# A minibinder for [ribosomal protein bS18]-alanine N-acetyltransferase

Target sequence: MTLADLPAVMVIEHESFTLPWSEEAFRNELTHNHFARYQIMEYRGETIGYAGMWTILDEAHVTNIAVRTAYRGRHLGEKLLRRMMDWAIELGMVRMTLEVRVSNIVARTLYEKMGFTPAGVRKGYYSDNHEDAIIMWCELPRSQSETGEGSEGSW

Starting binder: MNSDAFQSLNPEERVKFGKGVVEEKKERLEKYEASGDPGAEAEIKKLKKMIEIFKQLIEFNKELANQ

Co-folded model of the target and the binder:
């Protein structure tokens, strides 16, 4: 994700969430947060989704996952999260966490199938309706390239 | 996630998130330090570094929330 992607990302943000990010806040995240990792998903030149995480030492903390309303129901959210997990593994992360609304049974079921397990509850977490969040963690497999034997080409 | 977008934490919600992480890591740190286990030194160092980074992210997101 680059600054040039923000107009399309903001369309998705505003159609998806009751308390959307400001464009300025997204811009500051991309330019000033060195822990932030963001991707877009494109289809036929259109930005149809995005995802973001913070990678901090050996942990990945998912911050954003969204798919355009017109493209939902096609497992694209799962595909986005899978791509984020693969990227986190490549970066040497050993575990990933996310939050989910207690009421979002579809997402909770998906996350459990992907290897996430509940680890706690944060009461009144969501600002719009004060719904509780479930905190979920997933252990990530190590990258095969992280065996301690580097490539033959030293840097 | 057919009915809503999966997740988007605004800066104010990220402050709450970061504070929760700091609290959890501090509790783990206290347990490792109290154990006196020399085998825990690497984990203690990692926990201290995570707490420091999350404190910086909390302050960053407090500033974003005021914009």
């Amino acid at each position: 994700m680059t600054l040039a992607d923000l107009p399309a990302v903001m369309v998705i943000e505003h159609e998806s969430f009751t308390l959307p990010w400001s464009e300025e806040a997204f811009r500051n995240e991309l330019t000033h947060n060195h822990f932030a990792r963001y991707q877009i998903m494109e289809y036929r030149g259109e930005t149809i989704g995005y995802a973001g995480m913070w990678t901090i030492l050996d942990e990945a903390h998912v911050t954003n996952i969204a798919v355009r309303t017109a493209y939902r129901g096609r497992h694209l959210g799962e595909k986005l999260l899978r791509r984020m997990m693969d990227w986190a593994i490549e970066l040497g992360m050993v575990r990933m966490t996310l939050e989910v609304r207690v009421s979002n049974i579809v997402a909770r079921t998906l996350y459990e199938k992907m290897g996430f397990t509940p680890a706690g509850v944060r009461k009144g977490y969501y600002s719009d309706n004060h719904e509780d969040a479930i905190i979920m963690w997933c252990e990530l497999p190590r990258s095969q390239s992280e065996t301690g034997e580097g490539s033959e080409g030293s840097w | 996630m057919n009915s809503d977008a999966f997740q988007s934490l605004n800066p104010e919600e990220r402050v709450k998130f970061g504070k929760g992480v700091v609290e959890e890591k501090k509790e783990r740190l206290e347990k490792y330090e109290a154990s006196g286990d020399p085998g825990a030194e690497a984990e203690i160092k990692k926990l201290k570094k995570m707490i420091e980074i999350f404190k910086q992210l909390i302050e960053f997101n407090k500033e974003l929330a005021n914009q």

All structures and binding effects described here are computed predictions, and none has been measured.

## The binder's N-terminal loop

The first mutant changes D to N at position 4, where the aspartate only grazes target R72. The mutation makes predicted binding stronger, and this design becomes the running best. N4 forms no lasting contact with the target, so the contacts do not explain the gain.

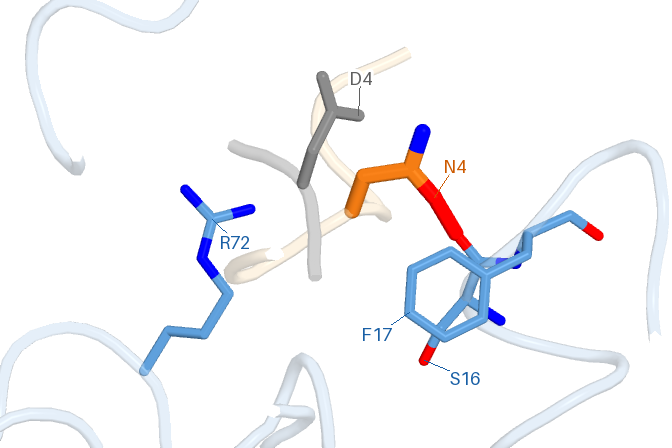
D to N at position 4 near target S16, F17 and R72, with the old side chain gray, the new one orange and target residues blue. These views use one predicted model apiece and draw its polar contacts as dashes; a bond that most other predictions lack is treated as absent in the text.

The next mutant combines Q to L at position 7 with N to D at position 10. Q7 shares a backbone hydrogen bond with target I65, and N10 bonds to the backbone of target L19. This variant's predicted binding underperforms the running best. L7 keeps its backbone bond and reaches target V62 and Y111, but D10 loses the L19 bond, and binder L9 loses its bond to target T63. These losses may matter, though neither mutation can be blamed alone.

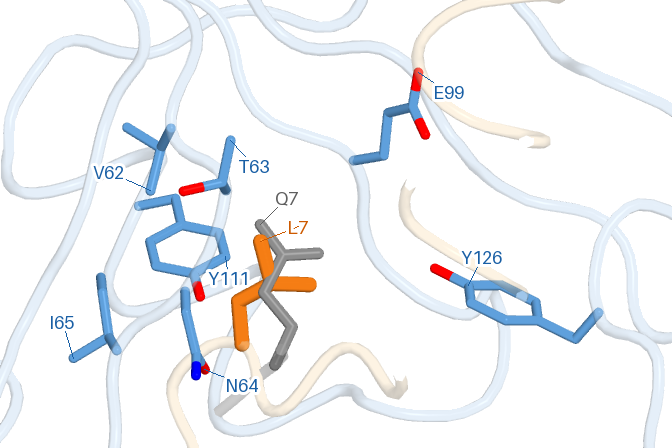
Q to L at position 7, with target V62, I65 and Y111.

## The helices and the nearby loop

In the second helix, L to F at position 57 replaces a leucine nestled against target F35, W54 and I56. Predicted affinity falls sharply, and no reliable bound structure emerges. This hydrophobic site probably lacks room for a rigid aromatic ring.

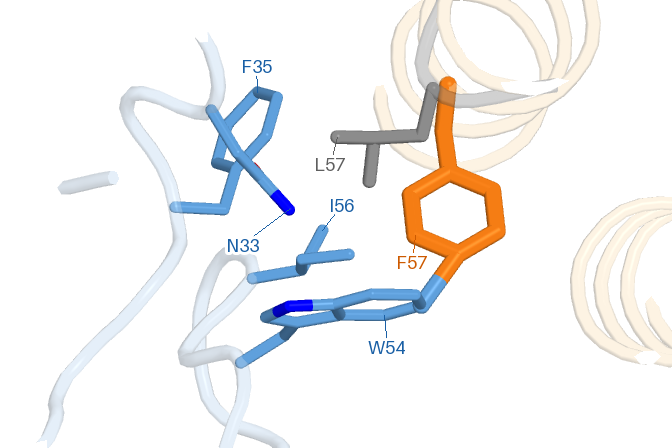
L to F at position 57, with target F35, W54 and I56.

Next come S to K at position 3 and F to M at position 17. S3 brushes target R72, while binder F17, in the first helix, rests against target W54, H61, E99 and Y125. With both installed, the design is predicted to prove a superior binder, and it becomes the running best. K3 meets target V106, M17 retains W54 and Y125, and binder E13 gains contacts with target Y125, Y126 and S127. Flexible methionine may let the helix settle against that loop, but the credit belongs to the pair.

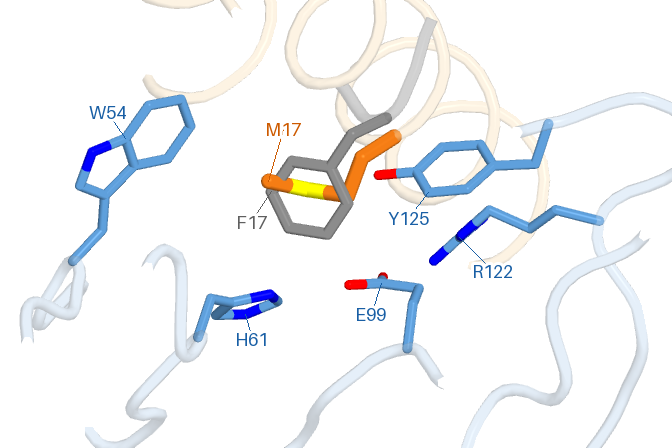
F to M at position 17, with target W54, H61, E99 and Y125.

## The loop and the first helix

N to E at position 4 alters a residue that now skims the target loop from R72 to H75. It makes computed binding no different, and N4 stays. E4 hydrogen-bonds to the backbone of target G73, R74, H75 and G77, while binder F6 loses target I65. The new bonds may only repay the cost of stripping water from a carboxylate.

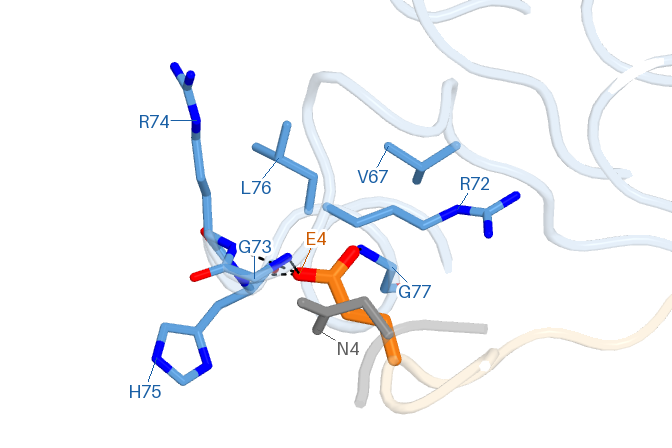
N to E at position 4, with target R72 through G77.

R to I at position 14 removes a well-connected side chain. R14 lies against target W21, W54 and T63, forms a salt bridge with E29, and hydrogen-bonds to Y38 and N64. The mutant's modelled binding underperforms the running best. I14 keeps only W21 and W54, and binder P11 loses its own contact with W21. Lost polar bonds, an awkward fit of the branched side chain, or both could be responsible.

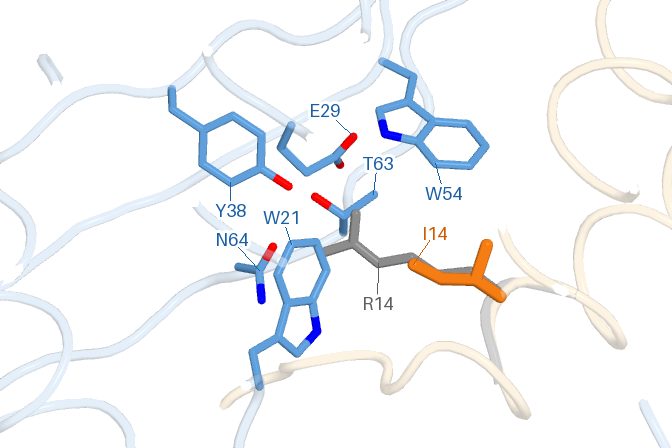
R to I at position 14, with target W21, E29, Y38, W54 and N64.

M to F at position 1 modifies a terminal residue with no stable target contact. Predicted affinity holds steady, and M1 is retained. The ring merely grazes target R72, probably burying too little surface to help.

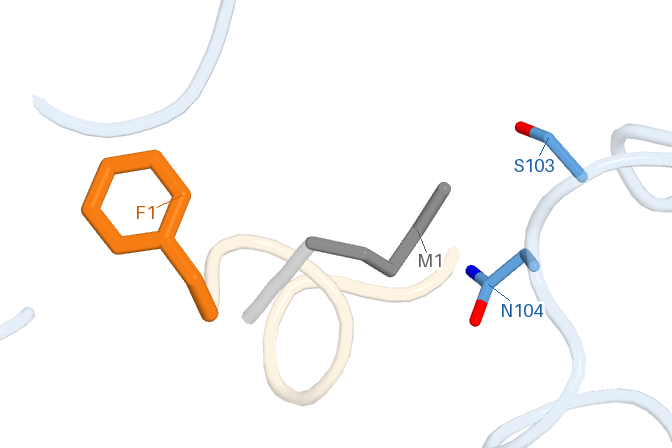
M to F at position 1, with target S103 and N104.

The following mutant pairs F to Y at position 6 with R to A at position 14. F6 touches target I65, G77, A107 and L110, and R14 holds the network just described. The result is predicted to be an equivalent binder and is not adopted. Y6 keeps those contacts, adds target V106 and bonds through its backbone to target Y111, while A14 touches only W54. Tyrosine may offset the loss of arginine, or alanine may fit more easily than isoleucine. Either way, R14 is dispensable in this combination.

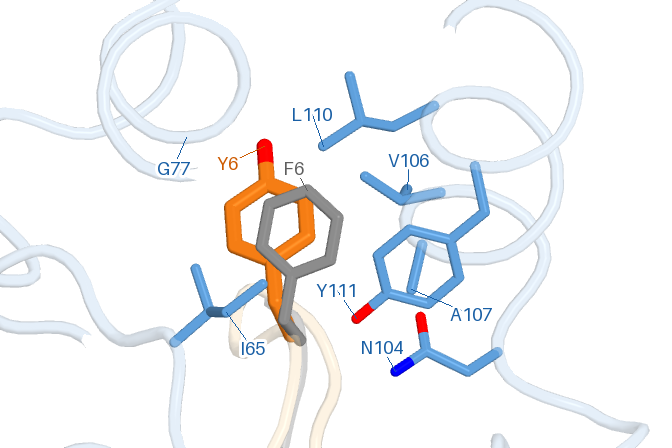
F to Y at position 6, with target I65, G77, V106, A107, L110 and Y111.

A to G at position 5 accompanies Q to F at position 7. A5 lightly touches target N104, and Q7 has its backbone bond to target I65. The mutations make predicted binding stronger, giving a new running best. G5 forms a backbone hydrogen bond to target Y111, and F7 lies along the target strand from V62 to I65 with its backbone bond intact. Glycine's flexibility and the ring's broad surface could each contribute.

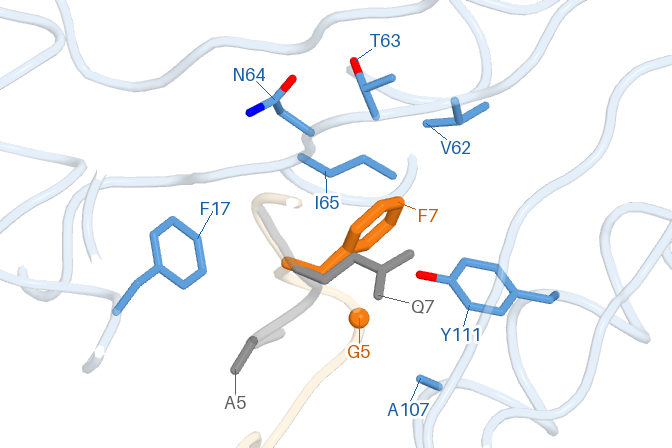
Q to F at position 7 and A to G at position 5, with target V62 through I65 and Y111.

## Side chains along the loop

M to T at position 1 is joined by N to S at position 4. In the running best, M1 touches target T18, and N4 skims target R72, N104 and A107. This variant's computed binding parallels the running best, which stands. T1 makes no lasting contact, and the S4 backbone bonds to N104. With glutamate also tolerated, position 4 seems permissive, and charge alone does not explain asparagine's advantage over aspartate.

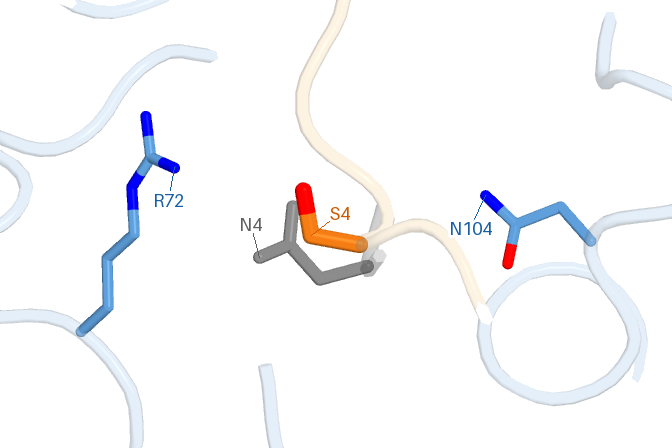
N to S at position 4, with target R72 and N104.

L to K at position 9 changes a residue whose backbone bonds to target W21 and T63 and whose side chain contacts T63 and Y125. Expected affinity holds steady, so L9 remains. K9 preserves both bonds, gives up Y125, and gains a salt bridge with target E99 and a bond to the V62 backbone. The polar gains plausibly balance the lost hydrophobic contact.

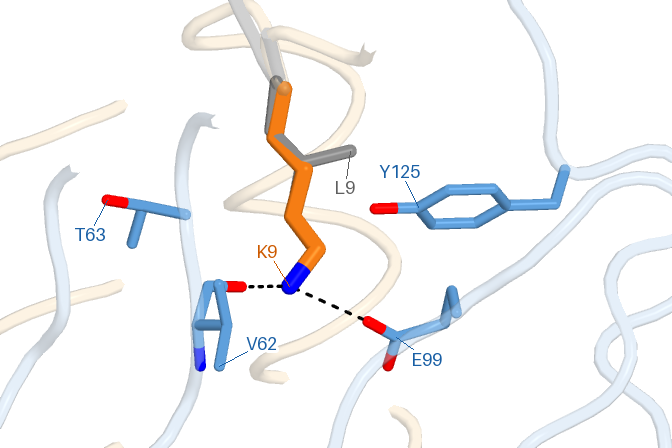
L to K at position 9, with target V62, T63, E99 and Y125.

F to E at position 7 removes the ring lying along target V62 to I65. With glutamate installed, the model predicts an equivalent binder, and F7 is kept. E7 maintains the I65 backbone bond but turns to target Y126 and R101, forming a salt bridge with the latter. Position 7 apparently can use either the strand's surface or a nearby positive charge.

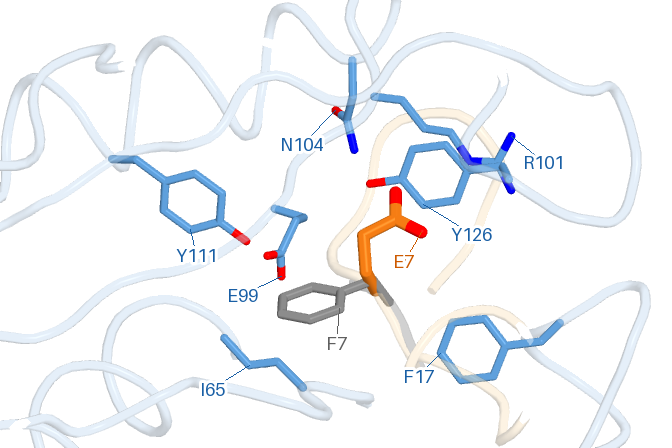
F to E at position 7, with target I65, R101 and Y126.

## Helix and loop contacts

F to T at position 7 is combined with E to F at position 13. F7 covers the target strand, and binder E13 bonds through its backbone to target Y125. Together they make predicted binding weaker. F13 adds contact with target Y125 and Y126, but binder M17 loses Y125. T7 keeps the I65 bond and bonds to the backbone of target E99, yet offers neither the ring's coverage nor glutamate's salt bridge. Either mutation could account for the decline.

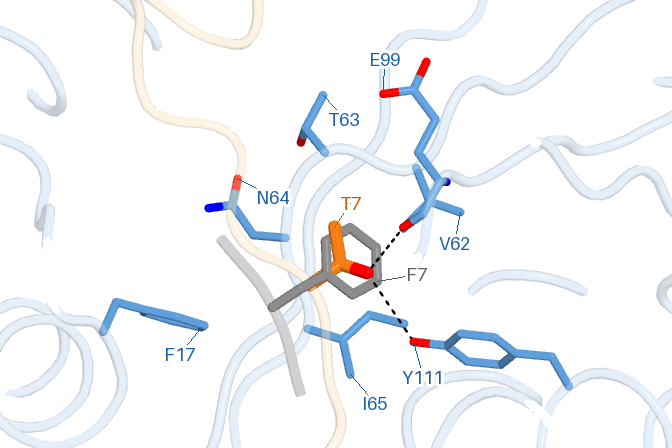
F to T at position 7, with target V62 through I65 and E99.

L to F at position 64, late in the second helix, replaces a leucine touching target W21, A25 and N28. The mutant's predicted binding underperforms the running best. F64 keeps A25 and N28 but trades W21 for E24, suggesting that the larger ring is displaced from a hydrophobic partner toward a charged one.

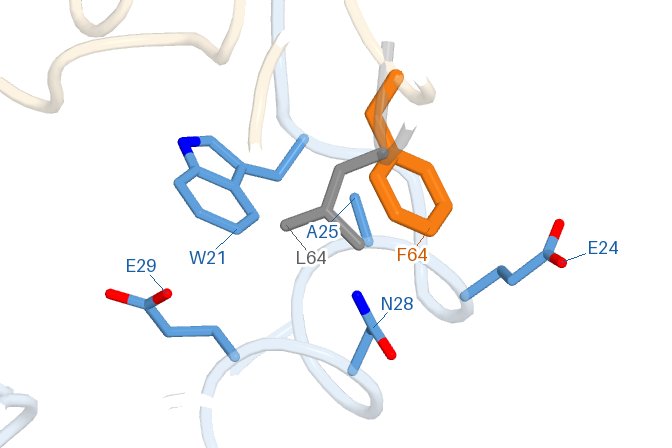
L to F at position 64, with target W21, E24, A25 and N28.

E to D at position 13 shortens the residue whose backbone bonds to target Y125. Modelled affinity holds steady, and the glutamate stays. D13 only brushes target Y125 and S127, while binder R14 regains a hydrogen bond to target T63, possibly compensating.

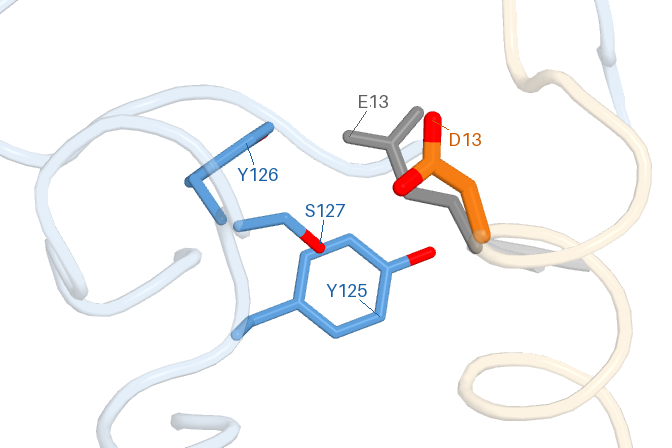
E to D at position 13, with target Y125, Y126 and S127.

N to I at position 2 comes with K to R at position 25. The N2 backbone bonds to target N104, and K25 forms a salt bridge with target E59. The design is predicted to prove an equivalent binder, so neither mutation is kept. I2 only grazes target V106, while R25 preserves the salt bridge, consistent with either positive side chain serving there.

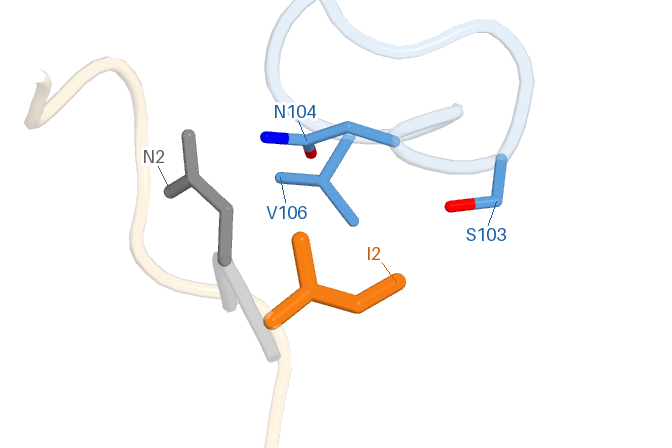
N to I at position 2, with the old binder overlaid on the new pose, beside target S103, N104 and V106.

## What the target asks of a binder

The best design carries S to K at position 3, D to N at position 4, A to G at position 5, Q to F at position 7 and F to M at position 17. Its interface is modelled with confidence, and its predicted binding is far stronger than the starting binder's.

Final binder: MNKNGFFSLNPEERVKMGKGVVEEKKERLEKYEASGDPGAEAEIKKLKKMIEIFKQLIEFNKELANQ

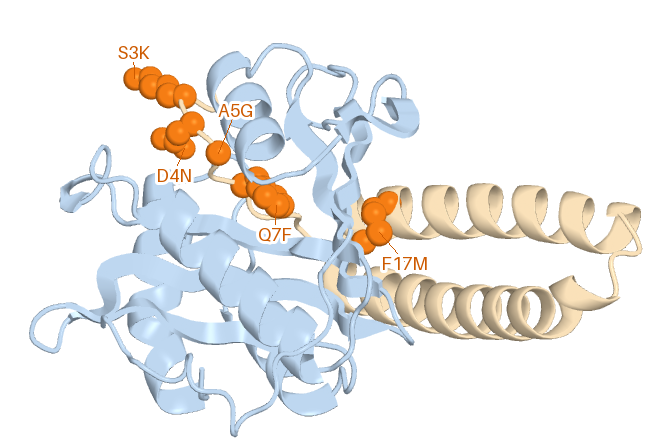
The final complex, with the target pale blue, the binder pale orange and side chains that differ from the start as orange spheres.

The predictions favor a loop anchored by backbone hydrogen bonds from binder positions 7 and 9 to target I65, T63 and W21, with an aromatic residue at position 6. Position 7 suits phenylalanine or glutamate, and position 9 leucine or lysine. G5 is favored together with F7, as is K3 with M17. Position 4 prefers asparagine to aspartate, while position 1 appears to matter little.

In the first helix, the predictions favor M17 against target W54 and Y125, and arginine over isoleucine at position 14, although alanine is tolerated alongside Y6. Position 13 accepts either acidic residue, and a positive side chain at position 25 pairs with target E59.

In the second helix, binder I53, F54 and L57 cover the hydrophobic patch formed by target F35, W54 and I56, while L64 meets target W21. The predictions favor keeping both leucines and avoiding phenylalanine at position 64 and, above all, at position 57.